Scientist: The target is an NADPH-dependent FMN reductase-like domain-containing protein from Dyadobacter.

Target sequence: MEQIKILGISGSLRTDSTNTIILNTCKTLLPANATLTVFQGLDLIPHFSPGLEDNEAVARFKSAVAQADAVIFSTPEYAFGLPGTLKNALDWTVGTGEFNAKPVAAISASPLNTGGDKALASLLLTLAALGTLRNDHSSAAIPNIKGKIEQGYVTDIQTLDMLRALINNLTSLLNLRGVN

Starting minibinder: RRRRRLFSDDEEELERDVEELHKQYRRVKDIIEGDDDDGEAVERALQRFRKDLRKFIKKYGSNPENEPYIIEILRAFVSLLDALDRRRRRRRRQ

Predicted complex (target, then binder):
Amino acid sequence: MEQIKILGISGSLRTDSTNTIILNTCKTLLPANATLTVFQGLDLIPHFSPGLEDNEAVARFKSAVAQADAVIFSTPEYAFGLPGTLKNALDWTVGTGEFNAKPVAAISASPLNTGGDKALASLLLTLAALGTLRNDHSSAAIPNIKGKIEQGYVTDIQTLDMLRALINNLTSLLNLRGVN
Amino acid sequence: RRRRRLFSDDEEELERDVEELHKQYRRVKDIIEGDDDDGEAVERALQRFRKDLRKFIKKYGSNPENEPYIIEILRAFVSLLDALDRRRRRRRRQ
């Protein structure tokens, strides 16, 4: 049985964040031949500028993306955008292409009824520029997230079904990539 | 010398609650997999199980030693979503 390696990237630096809870919930939704590892250390990645050389933190991030078969993002919305730390990490990969043709799923979550949809829209533009593999079923905004979590677990049926659908779609994209 | 500890009152309560959730899981699964066209009965059964799942997590979720039981029940709940997808595909063909 072929093992699928999925990398989870939280836009929040907090380990107890809603976004970490969402990524951990995705772990329980994976098929048996898939694993998900959440990337640690976005806060160690230096500010990007063209022409800078990779340091150890940048190299570690690029290696994690390159080794992953797919990437799942979960981001909060900060001032209608994706967090600066997440955008910064992604900027380092523009020139080296670790995300080229990479299957992705993108999730935003917010206590508001919009679910962080402006942060999600911003993330999707960046993922398009990076050349990721995605379709109309590759993203979702989760509104009112605080009422959907109990003791660190997502319990809302509609949210679980949405995450499952994202993962099923991601699996389908992996199969297309393997054909191509 | 060995200390004998079969179960505390809390551990017995946990096991009863786990068994009750497994019974509810089987009941909901049967409703989803049945040929009944009553989609509202399916929805009511799923929402009832979710309510019981939330109660279980609220009661036991703060103790990390209970995590294996919570994960098992969450995976059971996810398997009901798979059954629901199969039901939805059957309805489209009919």
């Amino acid at each position: 049985m072929e093992q699928i390696k999925i990398l989870g990237i939280s836009g929040s630096l907090r380990t107890d964040s809603t976004n970490t809870i969402i990524l951990n919930t995705c772990k329980t939704l994976l098929p048996a031949n898939a694993t998900l590892t959440v990337f640690q250390g976005l806060d160690l990645i230096p500010h990007f500028s063209p022409g800078l050389e990779d340091n150890e933190a940048v190299a570690r991030f690029k290696s994690a993306v390159a080794q992953a078969d797919a990437v799942i993002f979960s981001t909060p919305e900060y001032a209608f955008g994706l967090p600066g730390t997440l955008k910064n990490a992604l900027d380092w990969t523009v020139g080296t292409g670790e995300f080229n043709a990479k299957p992705v799923a993108a999730i935003s979550a917010s206590p508001l009824n919009t679910g962080g949809d402006k942060a999600l829209a911003s993330l999707l533009l960046t993922l398009a520029a990076l050349g990721t593999l995605r379709n109309d079923h590759s993203s979702a905004a989760i509104p009112n997230i605080k009422g959907k979590i109990e003791q660190g677990y997502v319990t809302d049926i509609q949210t679980l079904d949405m995450l499952r659908a994202l993962i099923n779609n991601l699996t389908s994209l992996l199969n297309l990539r393997g054909v191509n | 010398r060995r200390r004998r500890r079969l179960f505390s009152d809390d551990e017995e309560e946990l096991e009863r609650d786990v068994e009750e959730l497994h019974k509810q899981y089987r009941r909901v699964k049967d409703i989803i997999e049945g040929d009944d066209d009553d989609g509202e009965a399916v929805e009511r059964a799923l929402q009832r199980f979710r309510k019981d799942l939330r109660k279980f997590i609220k009661k036991y979720g703060s103790n990390p030693e209970n995590e294996p039981y919570i994960i098992e029940i969450l995976r059971a709940f996810v398997s009901l979503l798979d059954a629901l997808d199969r039901r939805r595909r059957r309805r489209r063909r009919q």

Colleague: All the structures and binding effects here are computed, not measured.

Scientist: How would you categorise p.Leu46Tyr, in the binder's second helix?

Colleague: As affinity-reducing, by prediction. Leu46 only grazes the target's Ile157, and with tyrosine there is no reliable bound model. The larger ring may fit poorly, though so faint a contact explains little. We keep the starting design.

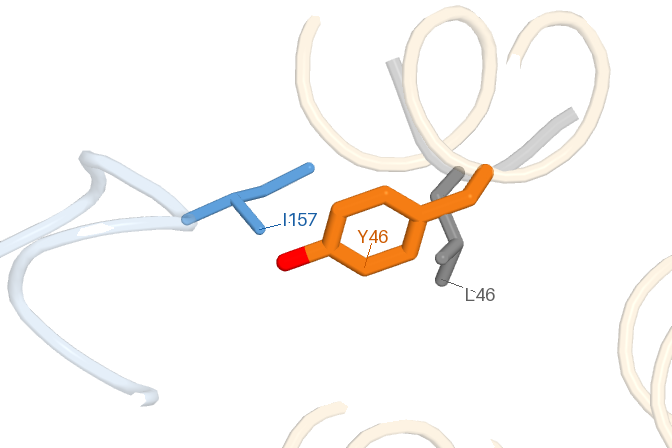
p.Leu46Tyr overlaid on the earlier pose near Ile157, with the old side chain gray, the new one orange and target residues blue. Here and below, any dashes link polar atoms that lie close in one sampled model; the description keeps to bonds found in a majority of the models.

Scientist: What do p.Leu74Gln and p.Asp82Glu, both in the third helix, do to the interaction?

Colleague: They are predicted to tighten it. Leu74 lies against the target's Tyr153, whereas Gln74 meets Thr28 and hydrogen-bonds to the backbone of Val154, in a target loop. An amide can satisfy exposed backbone as leucine cannot. Meanwhile, Asp82's salt bridge to the target's Arg164 fades to a light touch with glutamate. Neither change is tested alone, and both go forward.

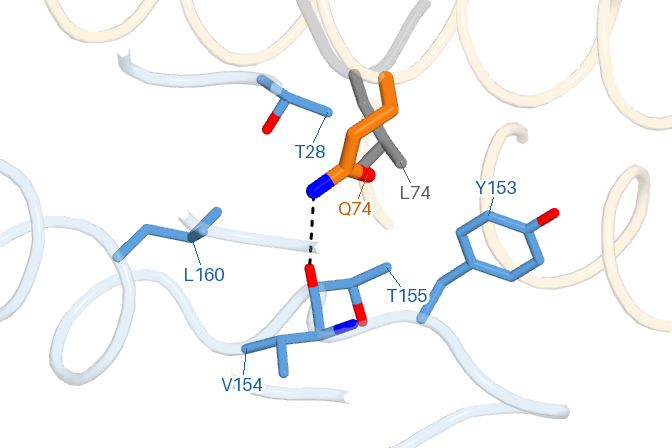
p.Leu74Gln with target residues Thr28, Tyr153, Val154, Thr155 and Leu160.

Scientist: Would adding p.Arg50Ala, in the second helix, disrupt binding?

Colleague: No, it enhances predicted binding. Arg50 hydrogen-bonds to the target's Thr155 backbone and rests on Thr155 and Ile157, while alanine just brushes Ile157. Elsewhere, the binder's Arg54 loses its salt bridge to the target's Glu150, but its Lys58 reaches Glu150 and its Glu67 hydrogen-bonds to Tyr153. Perhaps removing a long side chain lets the helices settle better. This becomes the best design so far.

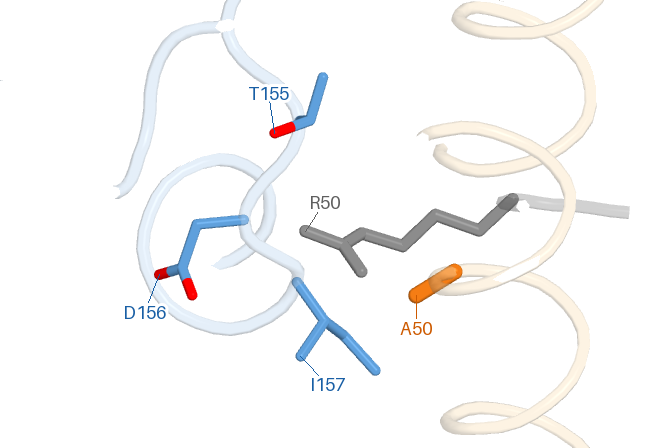
p.Arg50Ala beside the target's Thr155, Asp156 and Ile157.

Scientist: Which direction does binding move with p.Arg54Lys, a turn further along?

Colleague: Upward, in the predictions. Both positively charged residues lie against the target's Thr155, so the local contact doesn't explain it. The gain may come from further away, where the binder's Glu82 now forms a salt bridge with the target's Arg164 and a hydrogen bond with Asn168. Lys54 stays.

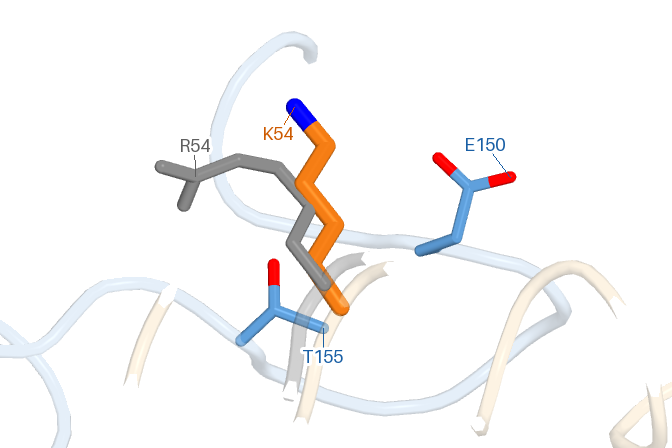
p.Arg54Lys with Glu150 and Thr155 of the target.

Scientist: How do p.Gly61Ala and p.Asp85Ser affect the thermodynamic favourability of binding?

Colleague: The computed favourability goes up. In the loop after the binder's second helix, Gly61 hardly reaches the target's Gln151 and Tyr153, but alanine's methyl group sits against both. In the third helix, Ser85 gives up the aspartate's salt bridge to Arg164, while also removing a negative charge that starts out near the target's Asp161. The binder's Gln47 and Ala50 also settle onto Ile157. Either change could be responsible, and we keep both.

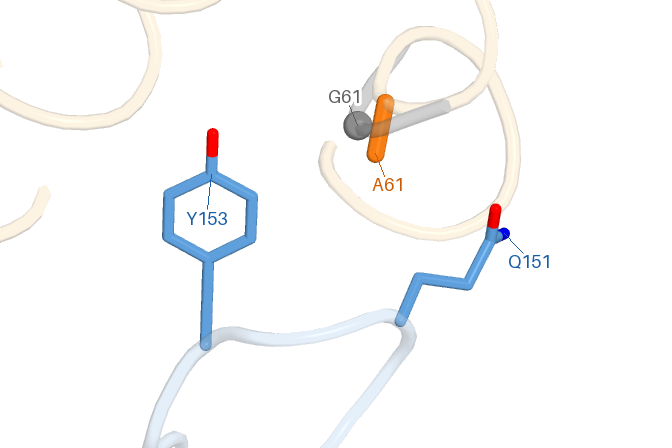
p.Gly61Ala next to the target's Gln151 and Tyr153.

Scientist: Where would you place p.Ile71Phe with p.Leu81Phe, both in the third helix?

Colleague: As strongly affinity-reducing, according to the model. Ile71 rests on the target's Thr28, and Leu81 on Leu160 and Asp161, all helical residues. With the phenylalanines, no trustworthy complex emerges. Rigid rings may crowd these surfaces, but I can't say which matters more. Both changes are dropped.

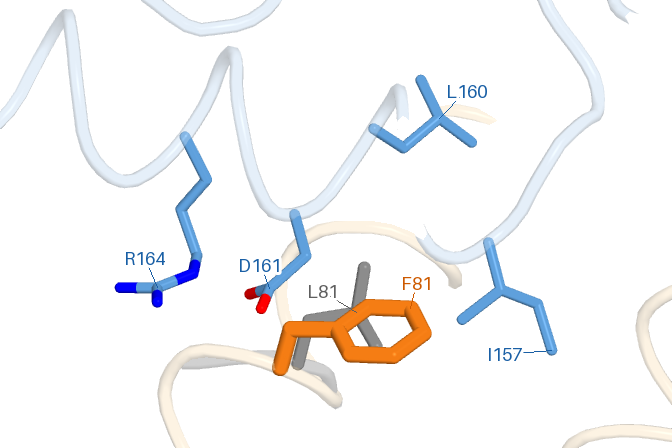
p.Leu81Phe overlaid on the earlier pose, with target residues Ile157, Leu160, Asp161 and Arg164.

Scientist: What does p.Ile57Val, in the second helix, do to the interaction?

Colleague: It is predicted to loosen it greatly. Valine keeps isoleucine's contacts with the target's Glu150 and Tyr153 and adds Thr155. The binder's Gln47 leaves Ile157 as its Leu81 arrives there. Those shifts hardly account for so large a loss, although the shorter side chain may fill the space less well. Ile57 remains.

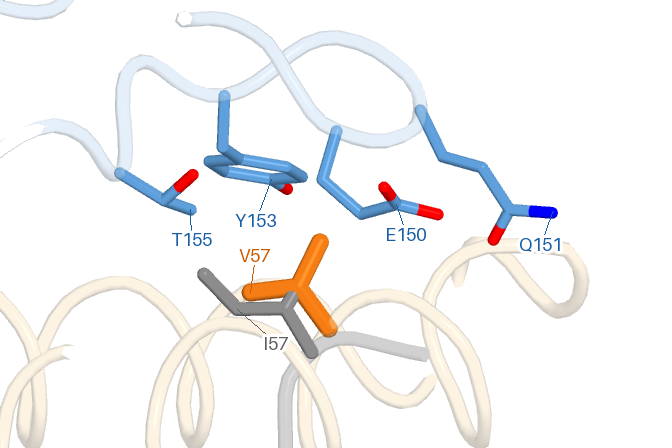
p.Ile57Val among the target's Glu150, Gln151, Tyr153 and Thr155.

Scientist: Would p.Glu12Ala, in the first helix, disrupt binding?

Colleague: No, predicted binding looks undisturbed. Neither glutamate nor alanine makes a lasting contact with the target, so this charge seems to matter little to the interface. The best design so far keeps Glu12.

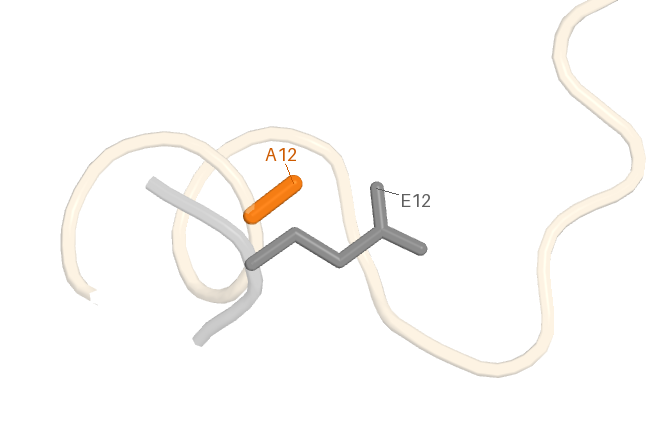
p.Glu12Ala, with no target residue near enough to draw.

Scientist: Which way does binding go with p.Ala61Gln, back in the binder's loop?

Colleague: Sharply downward, by prediction. Alanine nestles against the target's Gln151 and Tyr153, whereas glutamine leaves the binder's placement uncertain. I infer that there is room for a methyl group but not for a long polar side chain. We stay with alanine.

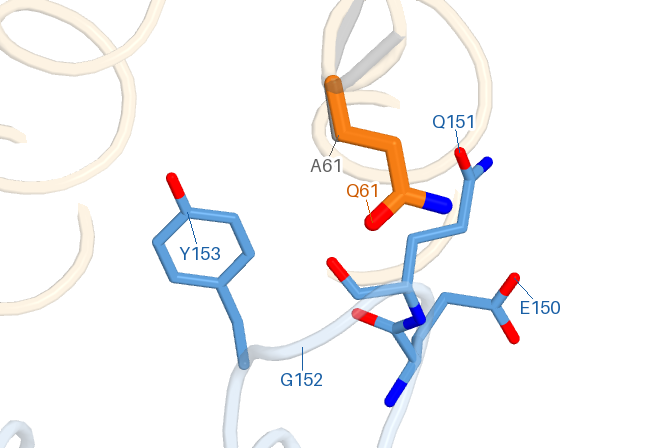
p.Ala61Gln overlaid on the earlier pose, beside the target's Glu150, Gln151, Gly152 and Tyr153.

Scientist: How does p.Phe77Trp, in the third helix, affect the favourability of binding?

Colleague: It goes far down in the computation. Phe77 covers the target's Ile157 and Leu160, a hydrophobic patch well suited to a phenyl ring. Tryptophan gives no dependable bound structure, perhaps because its larger double ring has the wrong shape for that space. Phe77 is retained.

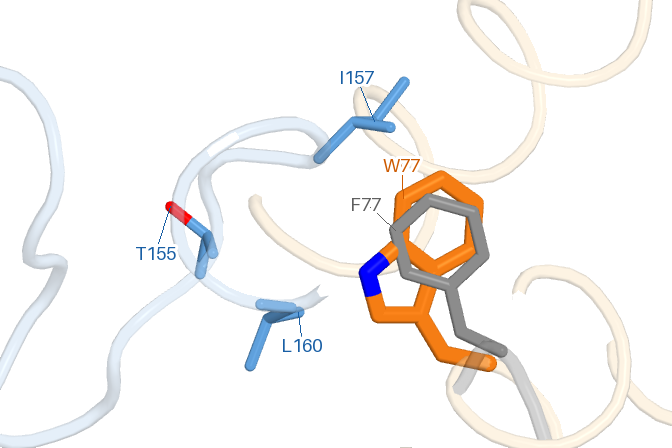
p.Phe77Trp with target residues Thr155, Ile157 and Leu160.

Scientist: How would you classify p.Lys58Tyr together with p.Ile71Ser?

Colleague: As markedly affinity-reducing, in the predictions. Lys58, in the second helix, lies along the target's acidic Glu150, and its backbone hydrogen-bonds to Gln151. Tyrosine removes the positive charge, while serine strips away much of the nonpolar surface that Ile71 offers the target's Thr28. The mutant has no convincing bound position, and either change could be the cause. Neither is kept.

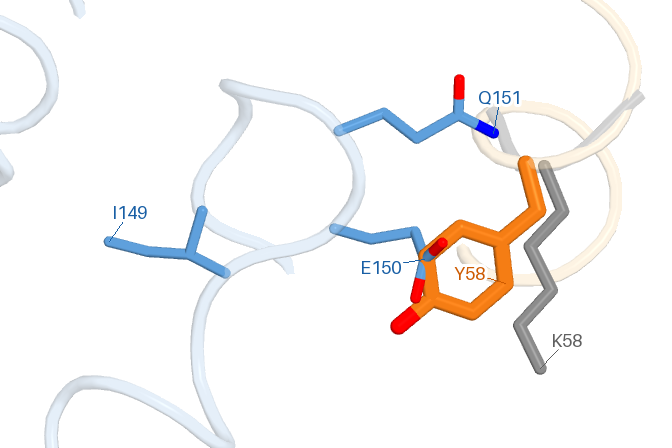
p.Lys58Tyr overlaid on the earlier pose, near the target's Ile149, Glu150 and Gln151.

Scientist: What happens to the interaction with p.Leu46Lys and p.Ile70Ser?

Colleague: It is expected to loosen greatly, and the model cannot place the binder with confidence. Leu46 only skims the target's Ile157, while Ile70, in the third helix, sits against Tyr153. Both changes swap hydrophobic side chains for polar ones, which could harm the interface or the binder's own packing. Their effects can't be separated, and we discard both.

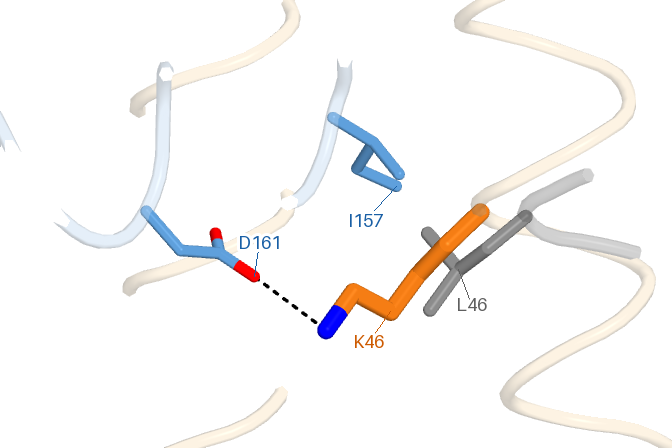
p.Leu46Lys with Ile157 and Asp161 of the target.

Scientist: Would p.Ile71His on its own disrupt binding?

Colleague: Yes, predicted binding weakens. Histidine keeps isoleucine's contact with the target's Thr28 and adds Tyr153. However, the binder's Glu67 loses its hydrogen bond to Tyr153, its Arg75 loses one to the Thr28 backbone, and its Gln74 leaves Leu160. Isoleucine's shape may let those neighbours sit well, which would also fit the paired phenylalanine and serine mutants. Ile71 stays.

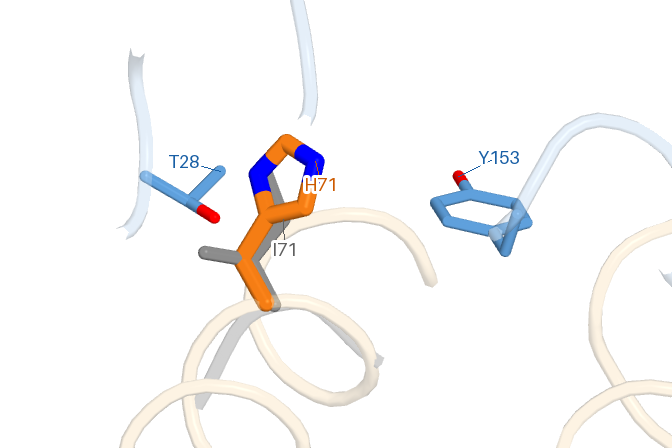
p.Ile71His with the target's Thr28 and Tyr153.

Scientist: In which direction do p.Phe77Leu and p.Glu82Gln move binding?

Colleague: Steeply downward, as modelled, and the binder docks differently. Phe77 sits on the target's Ile157 and Leu160, but Leu77 ends up at Tyr153. Glu82 pairs with Arg164 and Asn168, whereas neutral Gln82 lands on Ile157 and Leu160. Losing the ring, the charge or both may unseat the helix. The best design so far is unchanged.

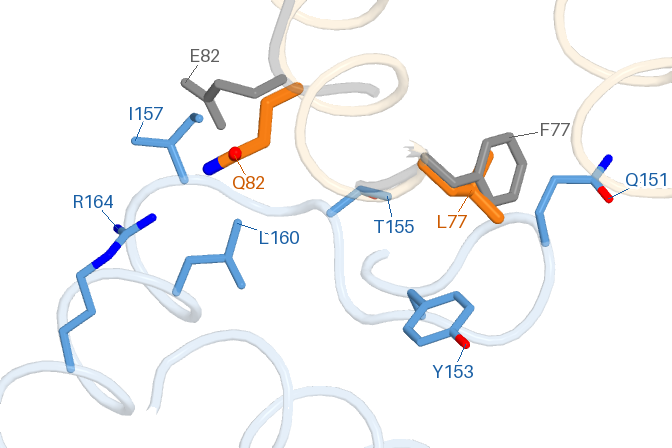
p.Phe77Leu and p.Glu82Gln, with the old binder overlaid on the new pose, near the target's Gln151, Tyr153, Thr155, Ile157, Leu160 and Arg164.

Scientist: How is the favourability of binding affected by p.Leu53Phe, in the second helix?

Colleague: It is predicted to go up. Leu53 has no persistent target contact in the best design so far, whereas phenylalanine reaches the target's Thr155. The binder's Gln74 also gains a hydrogen bond to Thr28. The ring plausibly fills space that leucine leaves open, and we keep it.

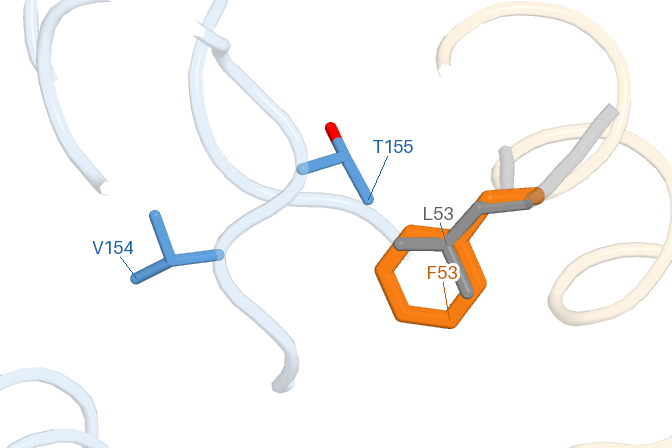
p.Leu53Phe beside the target's Val154 and Thr155.

Scientist: Which design is best overall?

Colleague: That last mutant, which carries p.Arg50Ala, p.Leu53Phe, p.Arg54Lys, p.Gly61Ala, p.Leu74Gln, p.Asp82Glu and p.Asp85Ser. It is predicted to bind far better than the starting design, with a confidently modelled interface.

Final sequence: RRRRRLFSDDEEELERDVEELHKQYRRVKDIIEGDDDDGEAVERALQRFAKDFKKFIKKYASNPENEPYIIEIQRAFVSLLEALSRRRRRRRRQ

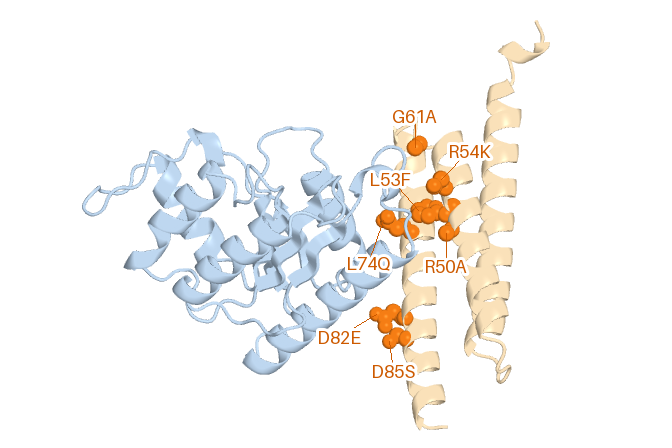
The whole final complex, with the target pale blue, the binder pale orange and side chains that differ from the start as orange spheres.

Scientist: So what does this target want from a binder?

Colleague: The predictions favor closely fitted nonpolar side chains on the binder's second and third helices. Against the target's helices, Phe77, Val78 and Leu81 gather around Leu160, and Ile71 meets Thr28. Against its loop, Phe53 covers Thr155, and Ile57 and Ile70 flank Tyr153. Alanine suits position 50, by the target's Ile157, and position 61, by Gln151.

Polar groups complete the modelled interface. The binder's Lys54 and Lys58 lie by the target's Glu150, its Glu67 hydrogen-bonds to Tyr153, and its Arg75 to the Thr28 backbone. Gln74 links the target's Thr28 and Val154, and Glu82 engages Arg164 and Asn168, though neither is tested alone.

The predictions argue against tyrosine at binder position 46, valine at 57, glutamine at 61, histidine at 71 and tryptophan at 77. They also disfavor the paired changes that put polar residues at 46 and 70, phenylalanines at 71 and 81, tyrosine at 58 with serine at 71, or leucine at 77 with glutamine at 82. Extra bulk is favored where there seems to be room, as at 53, while the snug positions appear to need their particular shapes.